# Tuning a minibinder against an SH3b domain-containing protein

The target is an SH3b domain-containing protein from the SAR116 cluster.

Target sequence: MPISTATAQEAKLSVRGSGHPIPRFVTIKFEKANLRAGPGSEYPVLWQYRRLGLPVLVDAEFGVWRKVVDHEGTSGWMRGSLLGLKRNAFVTKGVIKIRAQDNQEARVIAVAERGALLDLETCPKQWCRVAHGDITGWVPRHSIWGIMDGEVIN

Starting binder: QEEEEVDSNDPNVSVVPAGASDEEAEKLIEKFLKKAKKARKAGKKVKLRLVLSKFHKKLVDKLADKNKADAIEFRKKGGGRVVLRLKFDRN

The two are predicted to dock like this:
């Protein structure tokens, strides 16, 4: 009897967390997603996001709830089922140039306006490879929301 | 919980008078949003505030969808008023 108690406790502890790193970028996977003042349906809605694929930073967890921060620094709690592991890049400031190679001398192949969502493919160093439709190219790492300082995506 | 007076001269604010009919309210909001659309096409970030005498979920959803709002903030004020902010990250 005594051995099963320790095993059951270890299993419960591993199930309590999602197992994913904190902090981490995730994406909103629904057209409408409520951001609440606290981790529960009883807490008031502060914002309703209306942008499928918007990247947000998870910086805490409580049960099925995730504390998230958006590109403007607004924070609150979202149900984890509203979030997916897909990685997106979000253009937060002015127009950015998407280039054929990972340097500022490279040919501009497309332009992304403020508020654009791009697939985030890799960020090996100071440039990230992004995609949208048939366009694949490079943008400076700090021109987008969706990648943490020092994070490497290969 | 803020009690600041809403500035009716702010181009990002629309105040619907308490006595306005639903039809009058919709026309006022549409006129305001047309002006905000012009500013958005010029590349300016726009946050809209709508002050309503009561909450009309279907009207708010309609307006947010029609204008491609990226987020809606809900804030109750004294006297039963509801202030809504619409955020636009896209042009």
């Amino acid at each position: 009897m005594p051995i099963s108690t320790a095993t059951a406790q270890e299993a419960k502890l591993s199930v309590r967390g999602s197992g994913h790193p904190i902090p981490r970028f995730v994406t909103i996977k629904f057209e409408k997603a409520n951001l609440r003042a606290g981790p529960g349906s009883e807490y008031p809605v502060l914002w309703q996001y209306r942008r499928l694929g918007l990247p947000v930073l998870v910086d805490a967890e409580f049960g099925v709830w995730r504390k998230v921060v958006d590109h403007e620094g607004t924070s609150g709690w979202m149900r984890g089922s509203l979030l997916g592991l897909k990685r997106n890049a979000f253009v937060t400031k002015g127009v950015i140039k998407i280039r054929a190679q990972d340097n500022q001398e490279a040919r501009v192949i497309a332009v992304a306006e403020r508020g654009a969502l791009l697939d985030l493919e890799t960020c090996p160093k100071q440039w990230c490879r992004v995609a949208h439709g048939d366009i694949t190219g490079w943008v400076p790492r700090h021109s987008i929301w969706g990648i943490m300082d020092g994070e490497v995506i290969n | 919980q803020e009690e600041e007076e809403v500035d009716s001269n702010d181009p990002n604010v629309s105040v619907v008078p308490a006595g306005a009919s639903d039809e009058e309210a919709e026309k006022l909001i549409e006129k305001f949003l047309k002006k905000a659309k012009k500013a958005r096409k010029a590349g300016k970030k726009v946050k809209l505030r709508l002050v309503l005498s009561k909450f009309h979920k279907k009207l708010v959803d309609k307006l947010a969808d029609k204008n491609k709002a990226d987020a809606i903030e809900f804030r109750k004020k004294g006297g039963g008023r509801v202030v809504l902010r619409l955020k636009f990250d896209r042009n």

All the structures and binding outcomes here are computed predictions, and none comes from an experiment.

## Mutant 1: K87R/D89W

Should we expect K87R/D89W to boost binding over the starting design?

Prediction: Yes, a large boost is likely.

The binder's D89, in a loop, hydrogen-bonds to target H71 and touches F90, but sits near the similarly charged E72. Tryptophan removes that charge, nestles against target Y49, L54, H71, E72 and F90, and hydrogen-bonds to E72. On binder strand 4, R87 keeps lysine's contact with target W47 and salt bridge to E72, but loses the bridge to target D70. The aromatic packing plausibly helps, though the changes come together. This mutant becomes the parent, the best design so far and the basis for comparison.

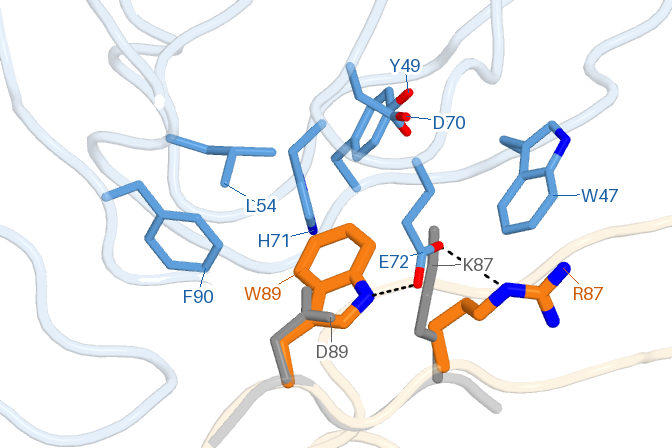
K87R/D89W, with old side chains in gray, new ones in orange and target W47, Y49, L54, D70, H71, E72 and F90 in blue. Only one of the repeated predictions is pictured each time, with dashes for its possible hydrogen bonds; some don't hold up in repeat predictions, and the text doesn't count them.

## Mutant 2: D61V/I72M

Would D61V/I72M be a gain or a loss for binding?

Prediction: A large loss.

In the parent, D61 on helix 2 forms salt bridges with target K32 and R50. Binder I72, on strand 3, pairs its backbone with target Q48 and rests against R50. The mutant cannot be placed reliably on the target, and either the lost charge or the more flexible methionine could be responsible.

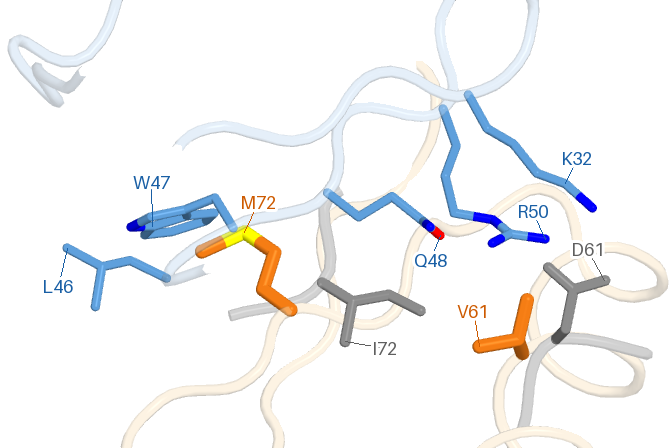
D61V/I72M overlaid on the parent's pose, beside target K32, Q48 and R50.

## Mutant 3: R90I

What's the likely effect of R90I?

Prediction: Likely a steep loss in binding.

The binder's loop residue R90 lies against target R51, bringing two positive charges together. Isoleucine would remove that repulsion, yet no dependable binding arrangement emerges. Arginine's long, polar side chain may contribute more than its charge costs.

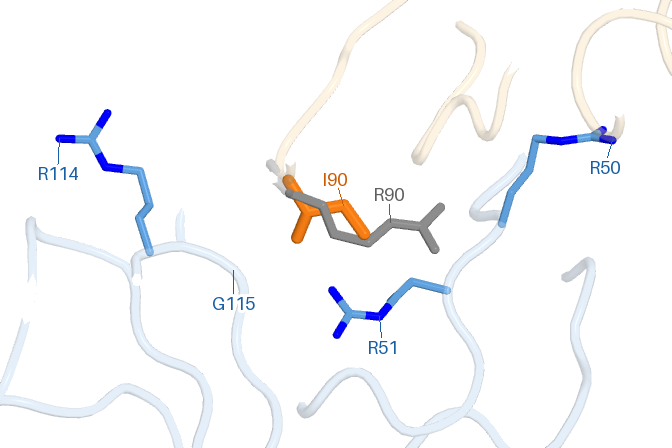
R90I near target R50, R51, R114 and G115.

## Mutant 4: D70A

Does D70A make the binder less effective?

Prediction: Yes, far less effective.

Binder D70, on strand 3, makes a backbone hydrogen bond with target R50 and a salt bridge with R51. Alanine could in principle keep the backbone bond, but the docking becomes uncertain, suggesting that the acid helps position the strand beside these arginines.

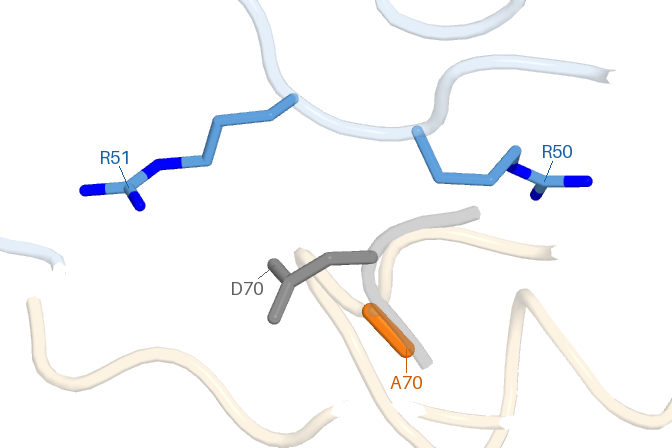
The binder's D70A beside target R50 and R51.

## Mutant 5: F74L/R87K

Which tag fits F74L/R87K: better, worse or tie?

Prediction: Tie.

On binder strand 3, F74 touches target V45, W47 and Q48 and pairs with the backbone of L46, whereas leucine holds no consistent contact. Binder K87 retains the contacts with target W47 and E72 and adds a hydrogen bond to T74. The phenylalanine looks dispensable, unless lysine is compensating. The parent stays.

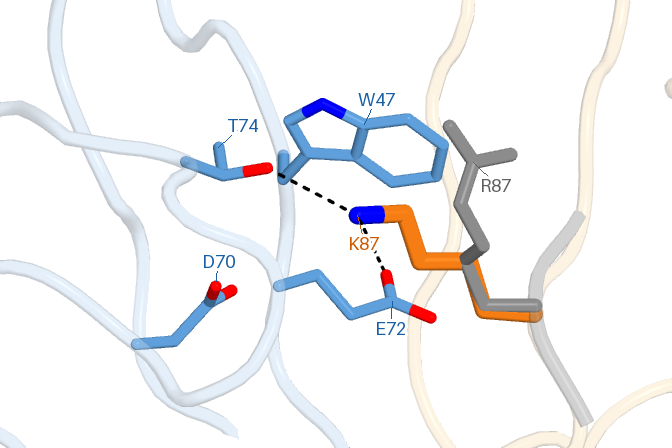
R87K with target W47, D70, E72 and T74.

## Mutant 6: D65W

What's the effect of D65W on binding?

Prediction: Negative.

D65, on binder helix 2, forms salt bridges with target K32 and R50. Tryptophan instead leans on target E31 and K32, and the binder's neighboring A64 loses touch with R50. Bulk seems a poor substitute for negative charge at this basic patch.

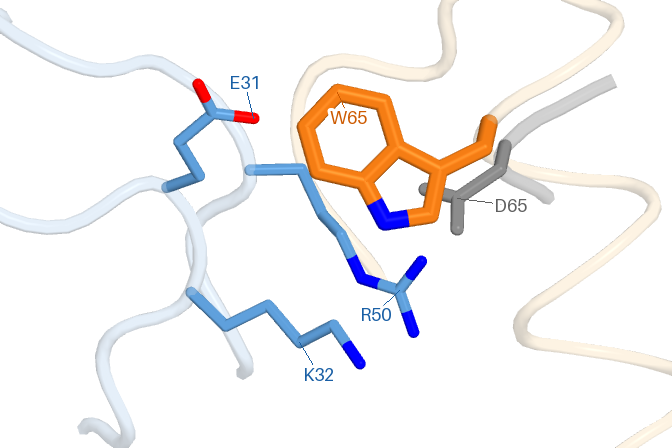
D65W beside target E31, K32 and R50.

## Mutant 7: E73Q

Should we expect E73Q to boost binding?

Prediction: Yes, a boost is likely.

Both side chains reach from binder strand 3 to target W47, but glutamine also hydrogen-bonds to the backbone of target L46. Its amide can donate a hydrogen bond where glutamate cannot, which may explain the gain. Elsewhere, binder R85 picks up target W47, and binder R87 reaches target D70 and T74, while binder F74 lets go of target V45 and L46. E73Q joins the parent.

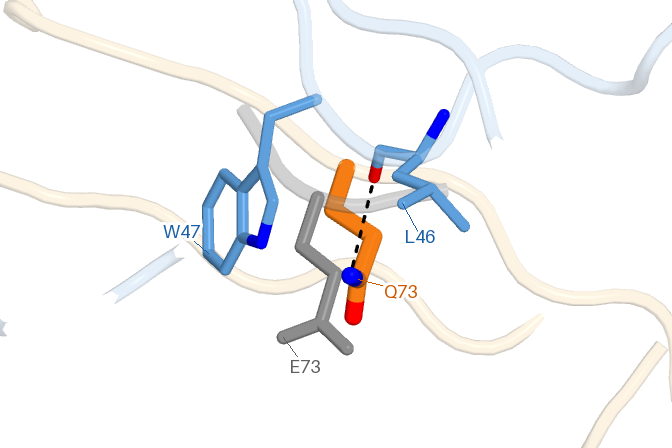
E73Q next to target L46 and W47.

## Mutant 8: D70W/I72Q

Would D70W/I72Q be a gain or a loss?

Prediction: A heavy loss.

Both positions pair binder strand 3 with the target's backbone, at R50 and Q48 respectively. One change removes the acid facing target R51, and the other makes a hydrophobic contact with R50 polar. With no trustworthy model of the complex, their effects cannot be separated.

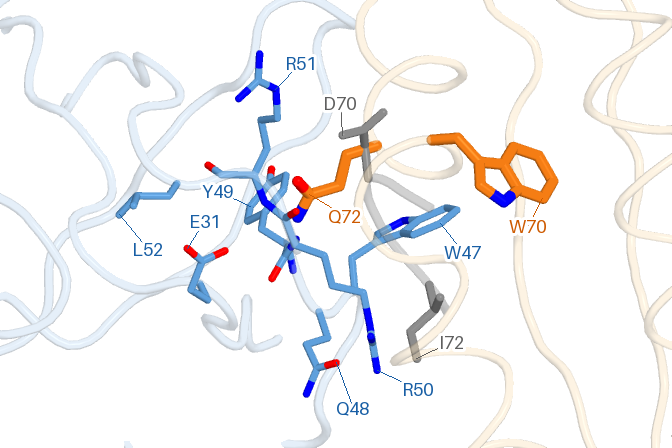
D70W/I72Q superimposed on the parent's pose, near target Q48, Y49, R50 and R51.

## Mutant 9: R40A

What's the likely effect of R40A?

Prediction: Likely a gain in binding.

R40, on binder helix 1, forms a salt bridge with target E72 but also presses against the positive R114. Alanine gives up the bridge and only grazes R114, so relief from repulsion may outweigh the loss. Binder W89 gains a backbone hydrogen bond to target R114, while binder R87 loses its bridge to target D70. R40A is carried forward.

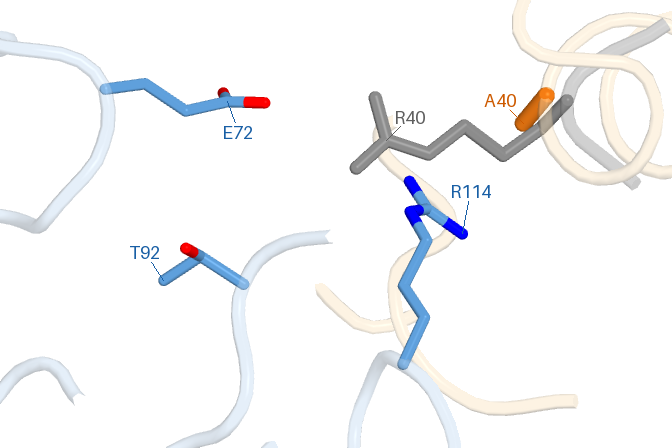
R40A with target E72, T92 and R114.

## Mutant 10: R87Y

Does R87Y make the binder less effective?

Prediction: Yes, less effective.

Tyrosine still lies against target W47 but cannot form the salt bridge to E72, which suggests that positive charge matters here. Binder F74 regains contacts, but binder D70 loses its bridge to target R51, and binder Q73 and R90 lose hydrogen bonds to the target's backbone.

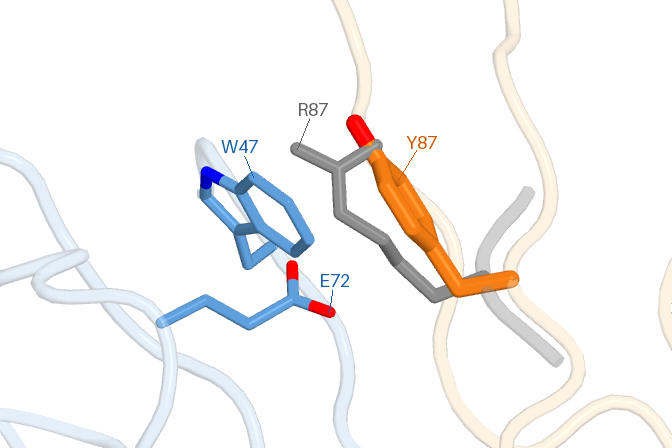
R87Y beside target W47 and E72.

## Mutant 11: R87K

Is R87K better, worse or a tie?

Prediction: Tie.

Lysine preserves both the packing against target W47 and the salt bridge to E72, and adds a hydrogen bond to T74. Either long, positive side chain appears to serve, which points to D89W as the likely source of the gain in mutant 1. The parent keeps arginine.

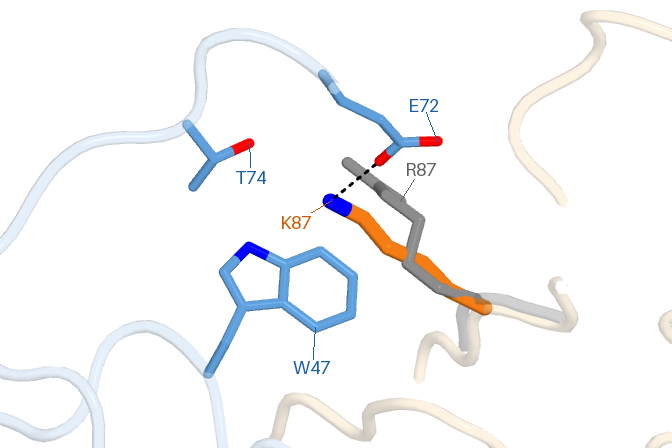
R87K near target W47, E72 and T74.

## Mutant 12: D70W/R90D

How does D70W/R90D affect binding?

Prediction: Negative, and strongly so.

The parent's D70 forms a salt bridge with target R51, while its R90 touches R51 and hydrogen-bonds to the backbone of R50. An acid at position 90 might seem a natural replacement partner for R51, but the mutant finds no convincing fit. Both positions also fare badly when changed alone to other residues, so either could be at fault.

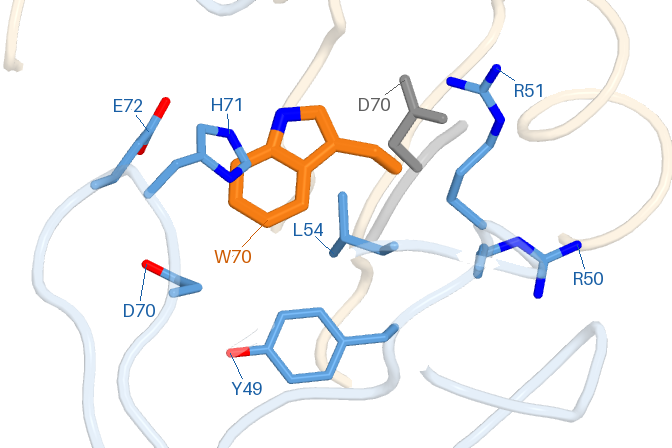
The binder's D70W with target residues including Y49, R50, R51 and L54.

## Mutant 13: A71S

Should we expect a boost from A71S?

Prediction: No, expect a decline.

A71, on binder strand 3, tucks its methyl group against target W47 and Y49. Serine keeps only Y49, and target R50 loses its contact with binder A64 and its hydrogen bond from binder R90. A hydroxyl probably suits this aromatic spot poorly.

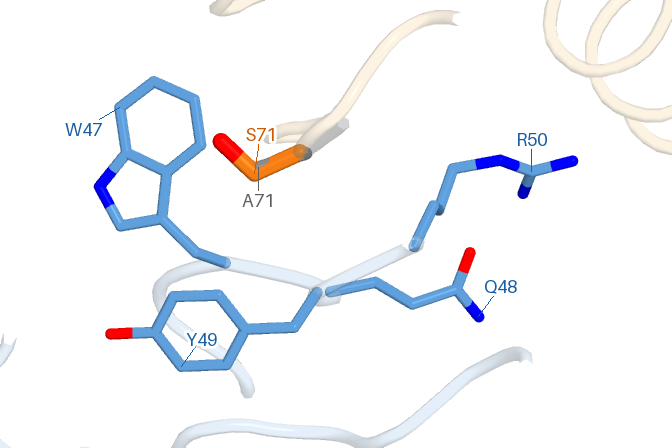
A71S among target W47, Q48, Y49 and R50.

## Mutant 14: F55D/L86V

Would F55D/L86V be a gain or a loss for binding?

Prediction: A gain.

Binder loop position 55 has no lasting contact with the target in either form, and position 86 on strand 4 only brushes target W47 before and after. Binder D61 gains a salt bridge with target K32, but the contacts do not clearly explain the improvement or say which change matters. Both enter the parent.

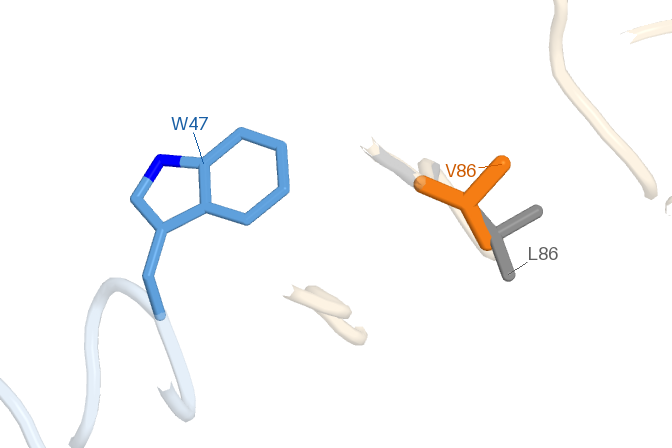
L86V near target W47.

## Mutant 15: A69V/R87K

What's the likely effect of A69V/R87K?

Prediction: Likely no real change.

Binder loop position 69 hardly reaches target R50 as either alanine or valine. Binder K87 keeps the contacts with target W47, E72 and T74 but drops the bridge to target D70, while binder I72 adds packing against target Q48. These look like minor trades, and neither change is kept.

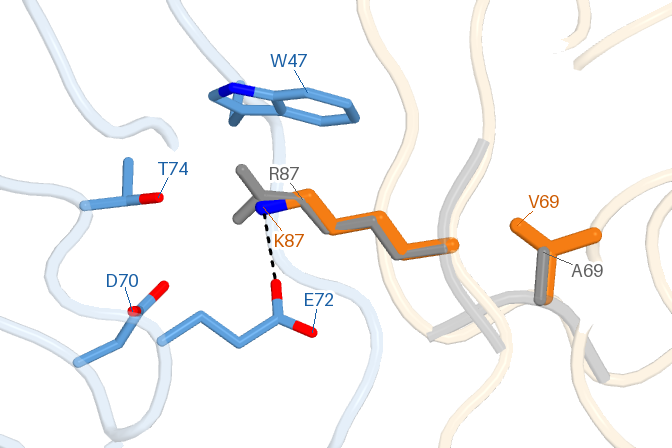
A69V/R87K with target W47, D70, E72 and T74.

## Mutant 16: A64K

Does A64K make the binder less effective?

Prediction: Yes, less effective.

A64, on binder helix 2, sits against target R50, whereas lysine finds no stable partner. Binder D65 loses its bridges to target K32 and R50, and binder D61 loses its backbone hydrogen bond to R50. A long, positive side chain probably unsettles this basic patch, despite a new backbone bond between binder W89 and target G115.

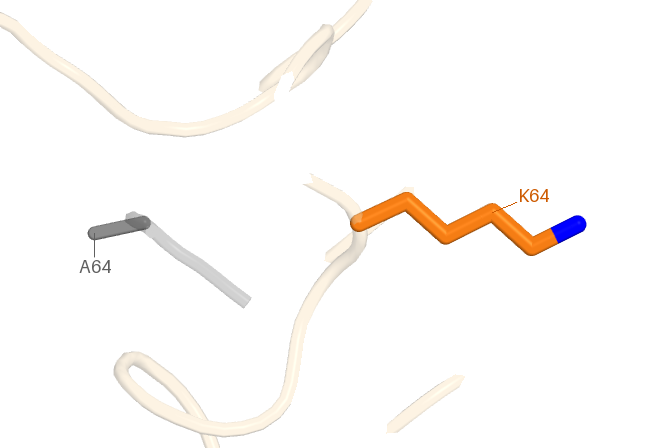
A64K with the parent laid onto the mutant's pose, and no target residue near enough to draw.

## Mutant 17: R87K

On the current parent, is R87K better, worse or a tie?

Prediction: Tie.

Lysine again holds target W47, E72 and T74 without arginine's bridge to target D70, and binder N91 gains a hydrogen bond to target R114. That extra bridge appears optional. The parent is unchanged.

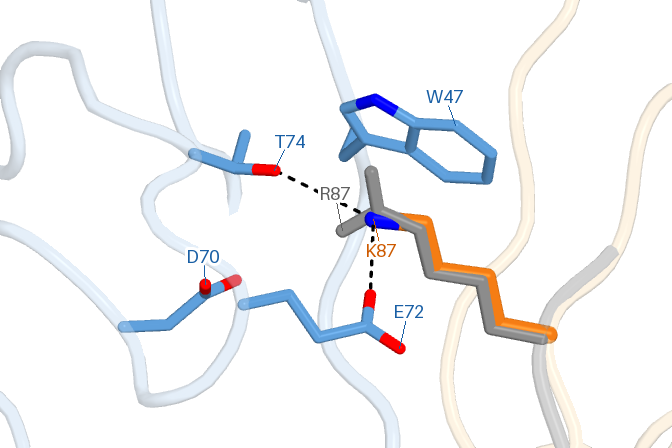
R87K beside target W47, D70, E72 and T74.

## Mutant 18: I72A/N91M

What does I72A/N91M do to binding?

Prediction: Negative, by a wide margin.

Alanine trims the strand 3 side chain that rests on target R50, and methionine replaces the binder's terminal asparagine, which hydrogen-bonds to target E113. The mutant's placement is too uncertain to interpret. Every mutant that alters binder I72 fares far worse, but each carries a second change.

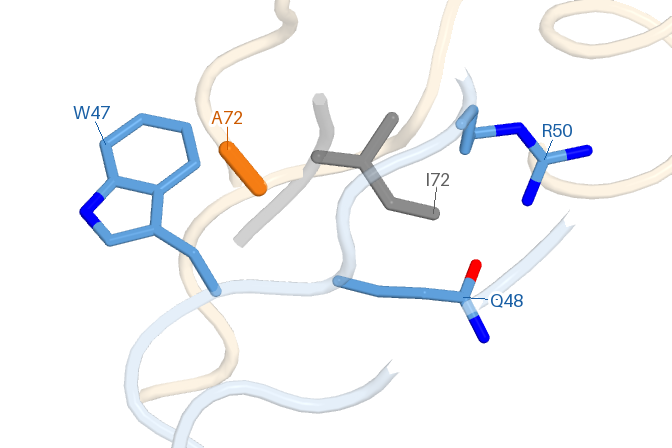
I72A overlaid on the parent's pose, with target W47, Q48 and R50.

## What this target wants from a binder

The best design is mutant 14, which carries R40A/F55D/E73Q/L86V/K87R/D89W. It is predicted to bind far better than the start, and its interface is modelled with confidence.

Final binder: QEEEEVDSNDPNVSVVPAGASDEEAEKLIEKFLKKAKKAAKAGKKVKLRLVLSKDHKKLVDKLADKNKADAIQFRKKGGGRVVLRVRFWRN

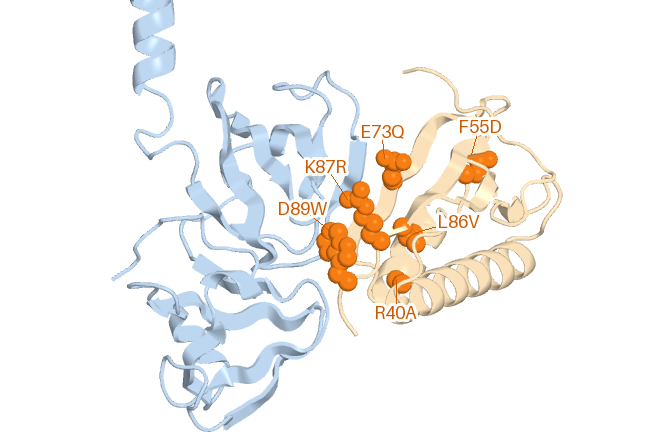
The final complex, with the target in pale blue, the binder in pale orange and side chains that differ from the start as orange spheres.

The predictions favor a binder strand that pairs with the target's backbone at Q48 and R50. Along it, they prefer aspartate at 70, a small nonpolar residue at 71, glutamine at 73 and, less certainly, isoleucine at 72. On helix 2, acids at 65 and probably 61 suit target K32 and R50, with a compact alanine at 64.

Binder position 87 does best with arginine or lysine, spanning target W47 and E72. Tryptophan at 89 covers the target's Y49, L54, H71 and F90, and arginine at binder position 90 is favored despite its closeness to target R51.

The predictions argue against positive side chains at binder positions 40 and 64, a hydroxyl at 71, and removing the charges at 65, 70, 87 or 90.